Designing a minibinder for a bacterial PIN domain-containing protein

Target, the PIN domain-containing protein: MKLLLDTHIILWALDDNPRLPLEARRFIMDEKNDIYYSTASVWETAIKYMSRPDKIWIGGSKLSELCRKMGYRMLPIEDRHVMALETLVCHNQDHNDPFDRMMIAQAKADGLKFVTHDYKISFYEEPCVLSV

Starting binder, 94 residues: SLERIKRLEREIEEALEELAITDPQIKGAEANVKAAEARVKKEEAKAGGDDDDEDLKAAKVEFRHKSDELKELKALHVVYEVKLERARTRLANA

This is the structural model for those sequences.
């Protein structure tokens, strides 16, 4: 499978965090899977590091470097991903994280599974969402 | 197939070399965190409960920076541990 990891999954994988679900660990370690990270995750991490340095231990530049060393493939944001945003159906108006929306759109447009631990993402009713 | 096996063996060797490098780097970063923590405790005693003391604030910032540096090195170590495990699994299946 082609898997796009959400930002929290990436961070937990990089610091060997026990919060990383066992199913997510199995997906990441399976050699049959191609693991991707979005520039949206790099952007999200950079913003959080700059504005809330007490809440995050890594900047976007270092996140991108470690993801590349891990062998994760970068998925840059393209026009087709932005266009796919307009096709997303979310039944919970309280969930409005722009980074999550972009990554769901990228996964939908490019035929990836979006791996997430956030149950609120299930409100999108998108087949590309892989809840762990 | 012989070329794939040789590539995987080189990947294993490279990962082991990087783990040997990062081990002492982590020890040094741990020592830096301990020193920065000791400075926070010293400045807390001098400040006498004044949380707005500038020297105390600076010591806390340094402690956070040293702690983040240690976590980055540990994350790099995790990267090479994962690469090693994946390469060994692929080699066993080759």
């Amino acid at each position: 499978m082609k898997l796009l990891l959400d930002t929290h999954i990436i961070l937990w994988a990089l610091d060997d965090n026990p919060r990383l679900p066992l199913e997510a660990r199995r997906f990441i370690m399976d050699e049959k899977n191609d693991i991707y990270y979005s520039t949206a995750s790099v952007w999200e991490t950079a913003i959080k590091y700059m504005s809330r340095p007490d809440k995050i231990w890594i900047g976007g530049s270092k996140l991108s470097e470690l993801c590349r060393k891990m062998g994760y493939r970068m998925l840059p944001i393209e026009d087709r991903h932005v266009m796919a945003l307009e096709t997303l159906v979310c039944h919970n108006q309280d969930h409005n994280d722009p980074f999550d929306r972009m990554m769901i759109a990228q996964a939908k447009a490019d035929g990836l599974k979006f791996v997430t631990h956030d149950y609120k993402i299930s409100f999108y009713e998108e087949p590309c969402v892989l809840s762990v | 197939s012989l070329e794939r096996i040789k590539r995987l063996e080189r990947e294993i060797e490279e990962a082991l070399e990087e783990l040997a490098i990062t081990d002492p780097q982590i020890k040094g970063a741990e020592a830096n965190v301990k020193a920065a923590e000791a400075r926070v405790k010293k400045e807390e005693a001098k400040a006498g409960g004044d949380d707005d003391d500038e020297d105390l604030k600076a010591a806390k910032v340094e402690f956070r920076h040293k702690s983040d540096e240690l976590k980055e090195l540990k994350a790099l170590h995790v990267v090479y541990e994962v690469k090693l495990e994946r390469a060994r699994t692929r080699l066993a299946n080759a």

The binder's second helix lies across a hydrophobic stretch of the target formed by Leu14, Met29, Trp57, Leu66 and Met70, bordered by the charged Glu31, Lys62 and Lys69. All structures and binding effects here are computed, and none has been tested experimentally.

Problem 1. Binder Asp68 rests on target Trp57, and binder Val79 on target Leu66, Lys69 and Met70. What do D68L and V79M do together?

Solution. The design ranks far lower than the start. No reliable binding position emerges, so contacts cannot show which substitution is responsible.

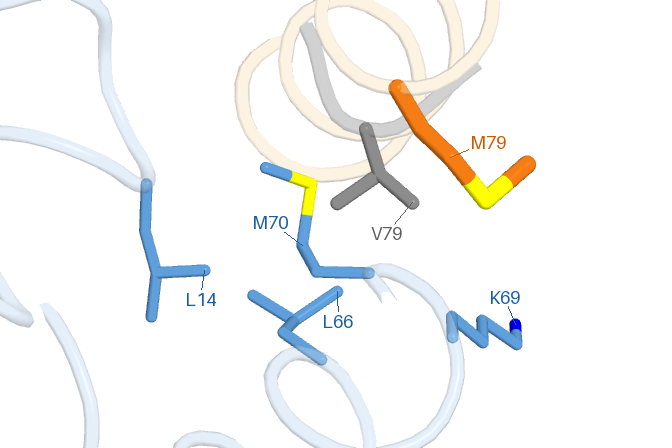
V79M near target Leu66, Lys69 and Met70, with the old side chain gray, the new one orange and target residues blue. Here and below, any dashes link polar atoms that lie close in one sampled model; some don't hold up in repeat predictions, and the text doesn't count them.

Problem 2. Binder Lys71 lies against target Trp57. How does K71H fare?

Solution. It ranks higher and becomes the best design so far. His71 keeps the Trp57 contact and hydrogen-bonds to target Asp15. Its compact, polar ring probably suits a spot between an aromatic and an acidic side chain.

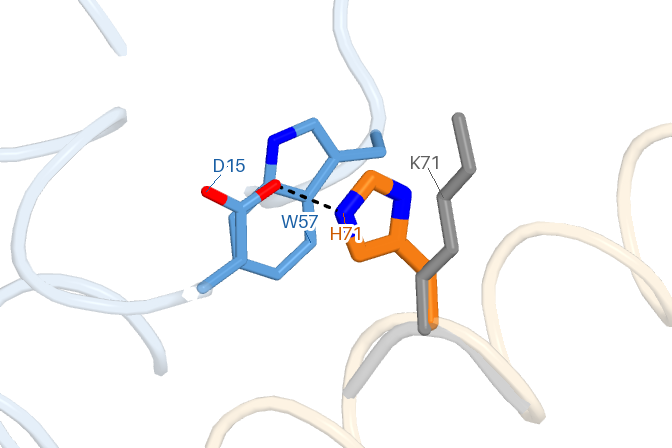
K71H with target Asp15 and Trp57.

Problem 3. Binder His71 meets target Asp15 and Trp57, while binder Leu76 touches target Leu66 and Lys69. What follows from H71K with L76E?

Solution. By the model, binding is far less likely. Glu76 forms salt bridges with target Lys62 and Lys69 but sits near the like charge of target Glu65. Lys71 gives up the Asp15 bond, undoing the previous gain, so Glu76's own effect is uncertain.

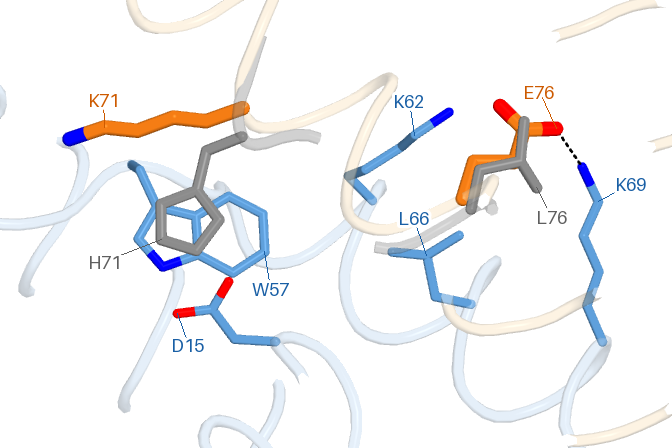
L76E and H71K with target Asp15, Trp57, Lys62, Leu66 and Lys69.

Problem 4. Binder Glu72 lies against target Trp57 and Lys62. What does E72V do?

Solution. The result is expected to be a stronger binder, and E72V is carried forward. Val72 keeps both neighbors and adds target Ile58, suggesting that nonpolar packing serves better here than charge.

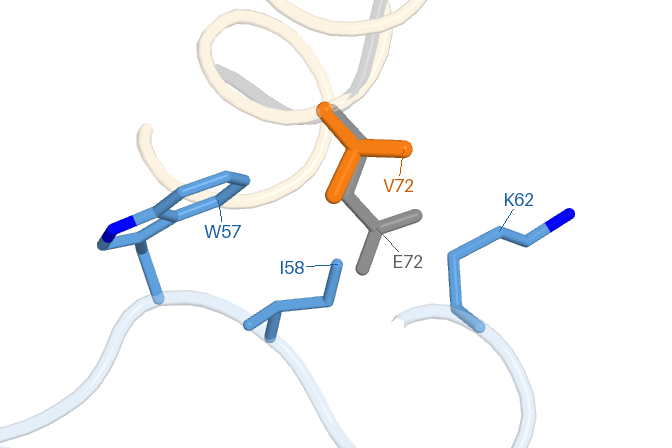
E72V with target Trp57, Ile58 and Lys62.

Problem 5. Binder Arg64 touches target Pro53 and Asp54, and binder Ala75 touches target Asp15 and Trp57. How do R64E and A75T compare?

Solution. The pair ranks far lower. Glu64 has no lasting target contact. Thr75 hydrogen-bonds to Asp15, but binder His71 and Val78 stop packing against that residue. Crowding at position 75 or repulsion between Glu64 and Asp54 could be responsible.

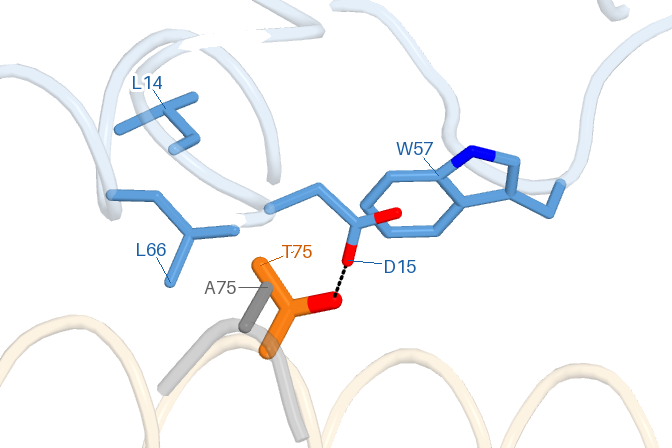
A75T with target Leu14, Asp15, Trp57 and Leu66.

Problem 6. Binder Arg64 still meets target Pro53 and Asp54, and binder Val78 meets target Asp15 and Asp16. What about R64I with V78H?

Solution. This design ranks higher, and both substitutions join the best design so far. Ile64 keeps the same loop contacts, while His78 touches Asp16 and hydrogen-bonds to the backbone of target Ala13. Binder Asp68 also gains a hydrogen bond to target Tyr49. Neither substitution can be credited alone.

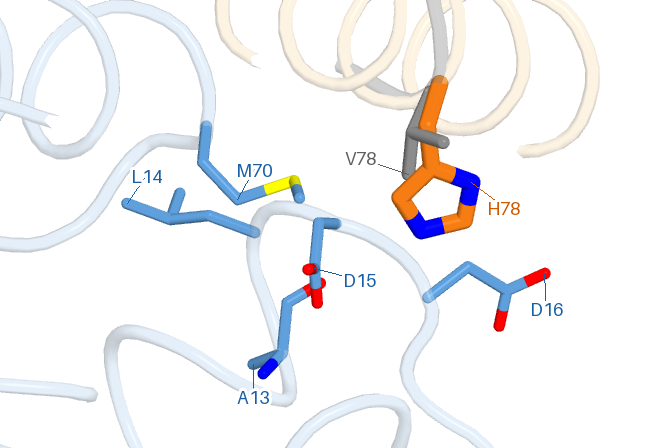
V78H with target Ala13, Asp15 and Asp16.

Problem 7. Binder His78 bonds to the target backbone at Ala13, and binder Arg86 does so at Ile28 and Met70. What happens with H78Y and R86S?

Solution. The ranking hardly moves, and neither is kept. Tyr78 lies against target Leu14, Asp15, Asp16 and Met70, while Ser86 only grazes target Glu31. The backbone bonds may be dispensable, or the new packing may offset their loss.

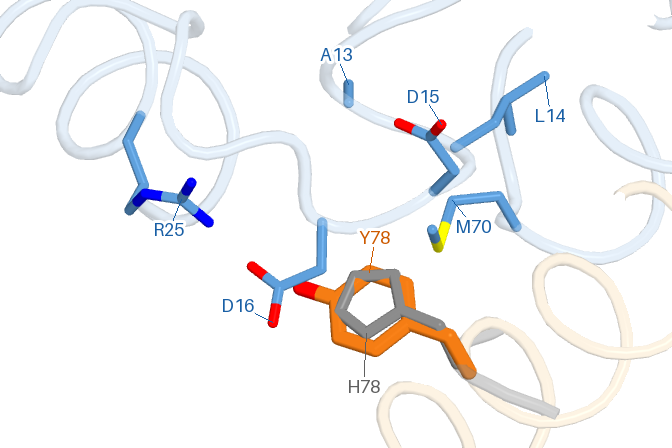
H78Y with target Ala13, Leu14, Asp15, Asp16 and Met70.

Problem 8. Binder His71 bonds to target Asp15 and rests on target Trp57. How does H71Y fare?

Solution. A weaker binder is predicted. Tyr71 retains Trp57 but loses Asp15, probably because its longer side chain places the hydrogen-bonding group poorly.

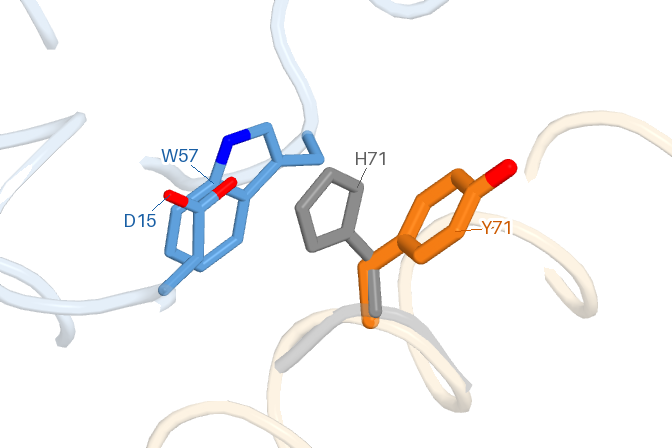
H71Y with target Asp15 and Trp57.

Problem 9. Binder His71 spans target Asp15 and Trp57, and binder Val82 touches target Met29 and Met70. What do H71V and V82S do?

Solution. The design ranks far lower. Val71 keeps only Trp57, Ser82 keeps only Met70, and binder Asp68 loses target Tyr49. Lost hydrogen bonds and reduced hydrophobic packing may both contribute.

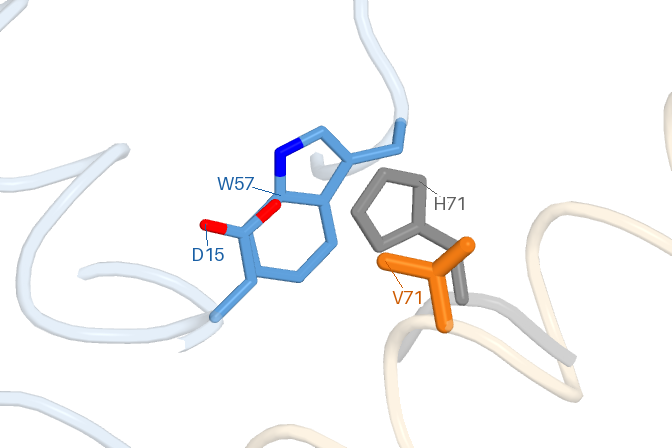
H71V with target Asp15 and Trp57.

Problem 10. H71F replaces the binder's link to target Asp15 and Trp57, and R86E its link to the backbone of target Ile28 and Met70. What results?

Solution. The model finds binding far less likely. Phe71 touches Asp15 and target Ile58 without a hydrogen bond, and binder positions 68, 71 and 72 all lose Trp57. Glu86 sits near target Glu31, so repulsion may add to the cost.

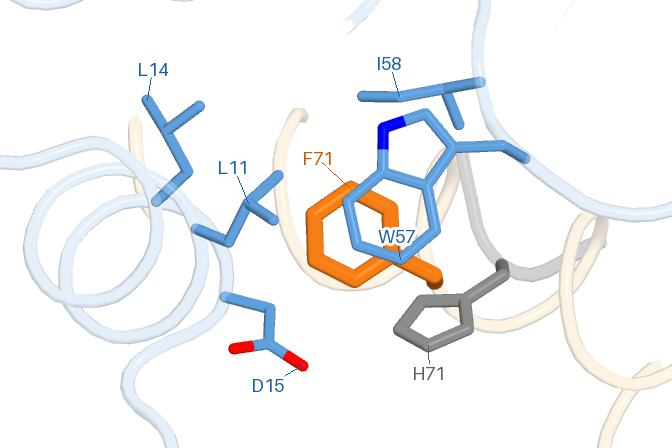
H71F with target Asp15, Trp57 and Ile58.

Problem 11. Binder Arg90 forms a salt bridge with target Glu31. What does R90V do?

Solution. It ranks about the same and is not adopted. Val90 scarcely reaches Glu31, suggesting that this peripheral salt bridge contributes little.

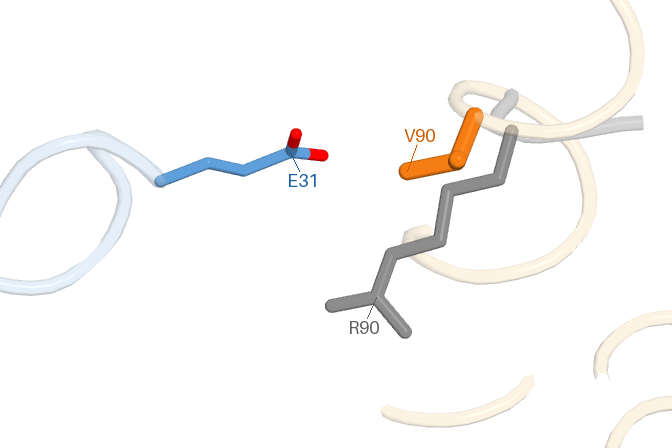
R90V with target Glu31.

Problem 12. Binder Arg86 bonds to the backbone of target Ile28 and Met70. How does R86S fare alone?

Solution. Predicted binding is essentially unchanged, and Arg86 stays. Ser86 loses those bonds and merely brushes target Glu31, so they appear dispensable even without the Tyr78 of step 7.

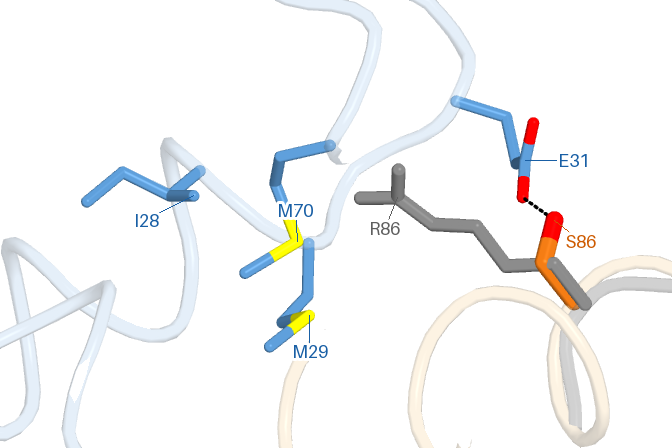
R86S with target Ile28, Glu31 and Met70.

Problem 13. Binder His78 bonds to target Ala13 and touches target Asp16. What follows from H78F?

Solution. The two designs rank about level, so His78 remains. Phe78 cannot make the hydrogen bond but lies against Asp16 and target Met70. As with tyrosine, ring packing may compensate.

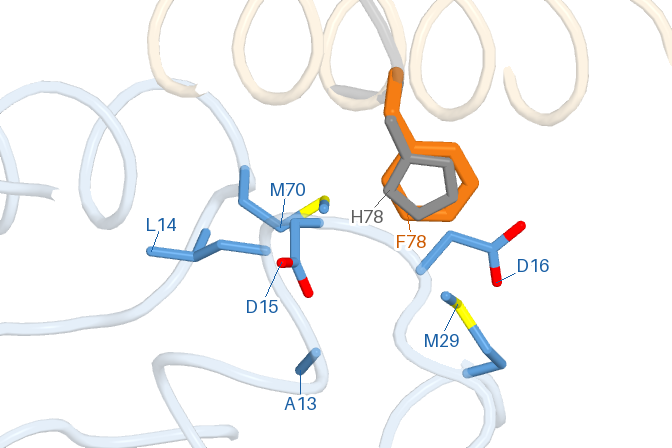
H78F with target Ala13, Asp16 and Met70.

Problem 14. Binder His65 makes only glancing contact with target Tyr49. What does H65M do?

Solution. By the model, binding is about as likely as before, and His65 stays. Met65 finds no consistent partner, so this position probably contributes little.

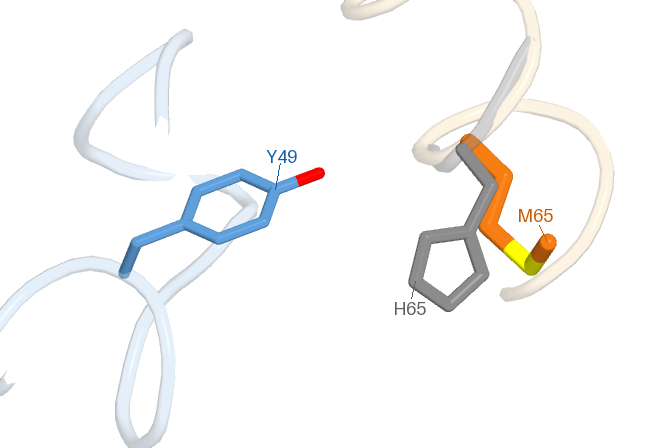
H65M with target Tyr49.

Problem 15. Binder Tyr80 hydrogen-bonds to target Lys69. What happens when Y80F removes its hydroxyl?

Solution. The ranking holds steady, and Tyr80 is retained. Phe80 hardly contacts Lys69. The bond seems to be worth little, perhaps because water can satisfy the lysine instead.

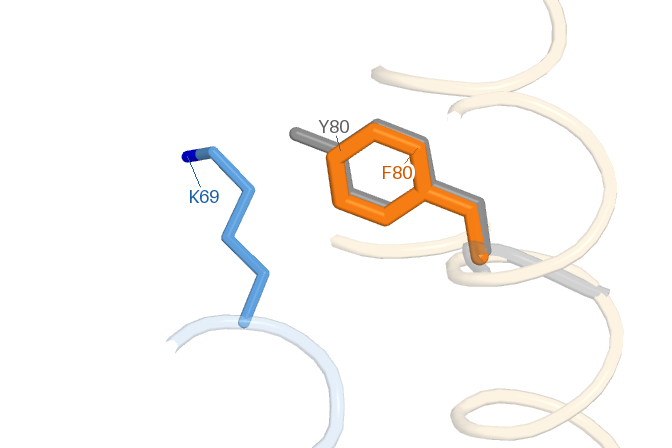
Y80F with target Lys69.

Problem 16. Binder His78 and Lys83 bond to the target backbone at Ala13 and Lys69, respectively. How do H78F and K83Y fare together?

Solution. The design is expected to be a weaker binder. Phe78 meets target Leu14, Asp16 and Met70, while Tyr83 only skims Lys69. Since H78F alone is neutral in step 13, K83Y and its lost backbone bond are the likely cause, at least in this pairing.

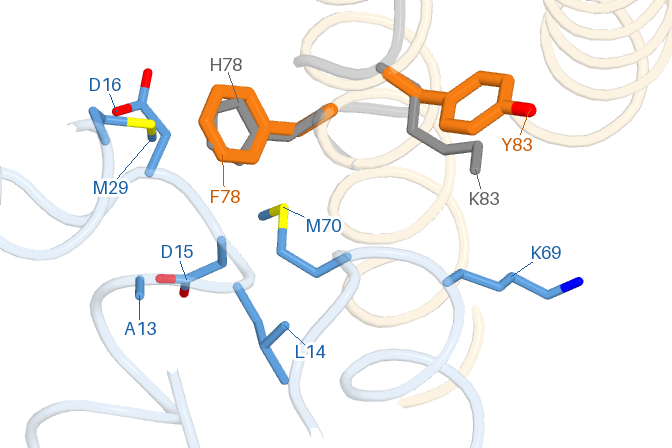
H78F and K83Y with target Ala13, Leu14, Asp16, Lys69 and Met70.

Problem 17. Binder Val79 sits against target Lys69 and Met70. What does V79W do?

Solution. It ranks far lower. Trp79 keeps only Met70, and along the helix binder Val72, Ala75 and His78 lose their respective contacts with target Lys62, Asp15 and Ala13. The bulky ring probably disturbs how the helix sits, despite new contacts from binder His65.

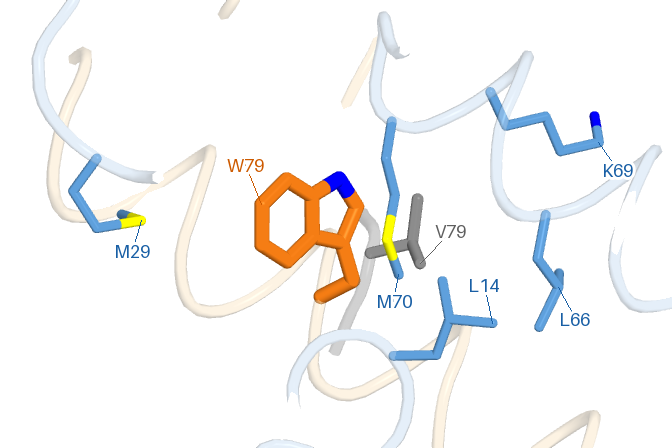
V79W with target Leu66, Lys69 and Met70.

Problem 18. Binder Val72 touches target Trp57, Ile58 and Lys62, and binder Arg86 bonds to target Ile28 and Met70. What about V72N with R86W?

Solution. A far weaker binder is predicted. Asn72 keeps only Lys62, while Trp86 bonds to target Asp16 and lies against target Leu20, Arg25, Ile28 and Met29. The binder shifts, losing its contacts from Ile64 to target Pro53 and Asp54. Lost nonpolar packing at position 72, added bulk at 86, or both could explain the result.

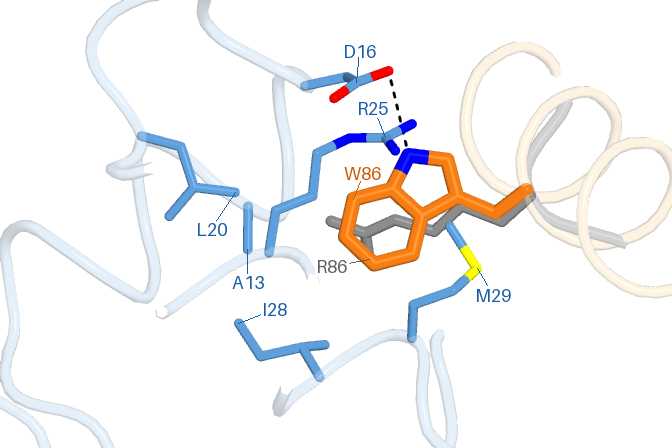
R86W with target Asp16, Leu20, Arg25, Ile28 and Met29, the old binder overlaid on the new pose.

The best design overall comes from step 6 and carries R64I, K71H, E72V and V78H. It ranks far higher than the start, and its interface is predicted with confidence.

Final binder: SLERIKRLEREIEEALEELAITDPQIKGAEANVKAAEARVKKEEAKAGGDDDDEDLKAAKVEFIHKSDELHVLKALHHVYEVKLERARTRLANA

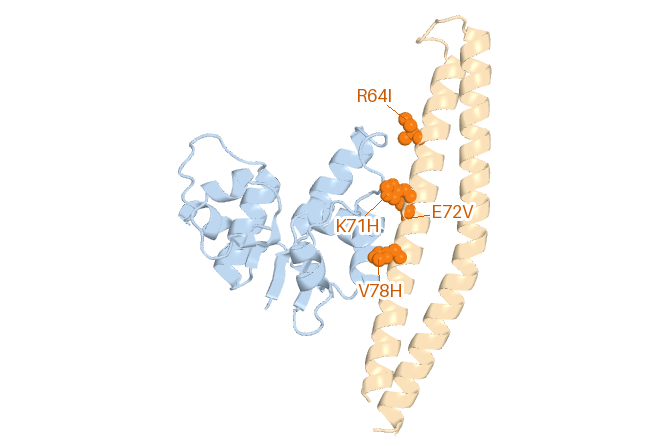
The final complex, with the target pale blue, the binder pale orange and side chains that differ from the start as orange spheres.

The predictions favor a helix fitted closely around target Asp15 and Trp57. Binder position 71 does best with histidine, the only residue tried there that hydrogen-bonds to Asp15, and position 72 with nonpolar valine. Ile64 and His78 help as a pair, and other aromatic rings serve about equally at 78. The favored design also keeps small Ala75, hydrophobic Leu76, Val79 and Val82, and hydrogen bonds from Asp68 and Lys83, although most of these are changed only in pairs.

Binder positions 65, 80, 86 and 90 each tolerate losing their contacts. The predictions argue against replacing His71 or putting a bulky residue at 79. Less certainly, because the evidence comes from paired substitutions, they disfavor tryptophan at 86, polar replacements at 72, 75 and 82, and glutamate at 64, 76 or 86, near the target's own acidic residues.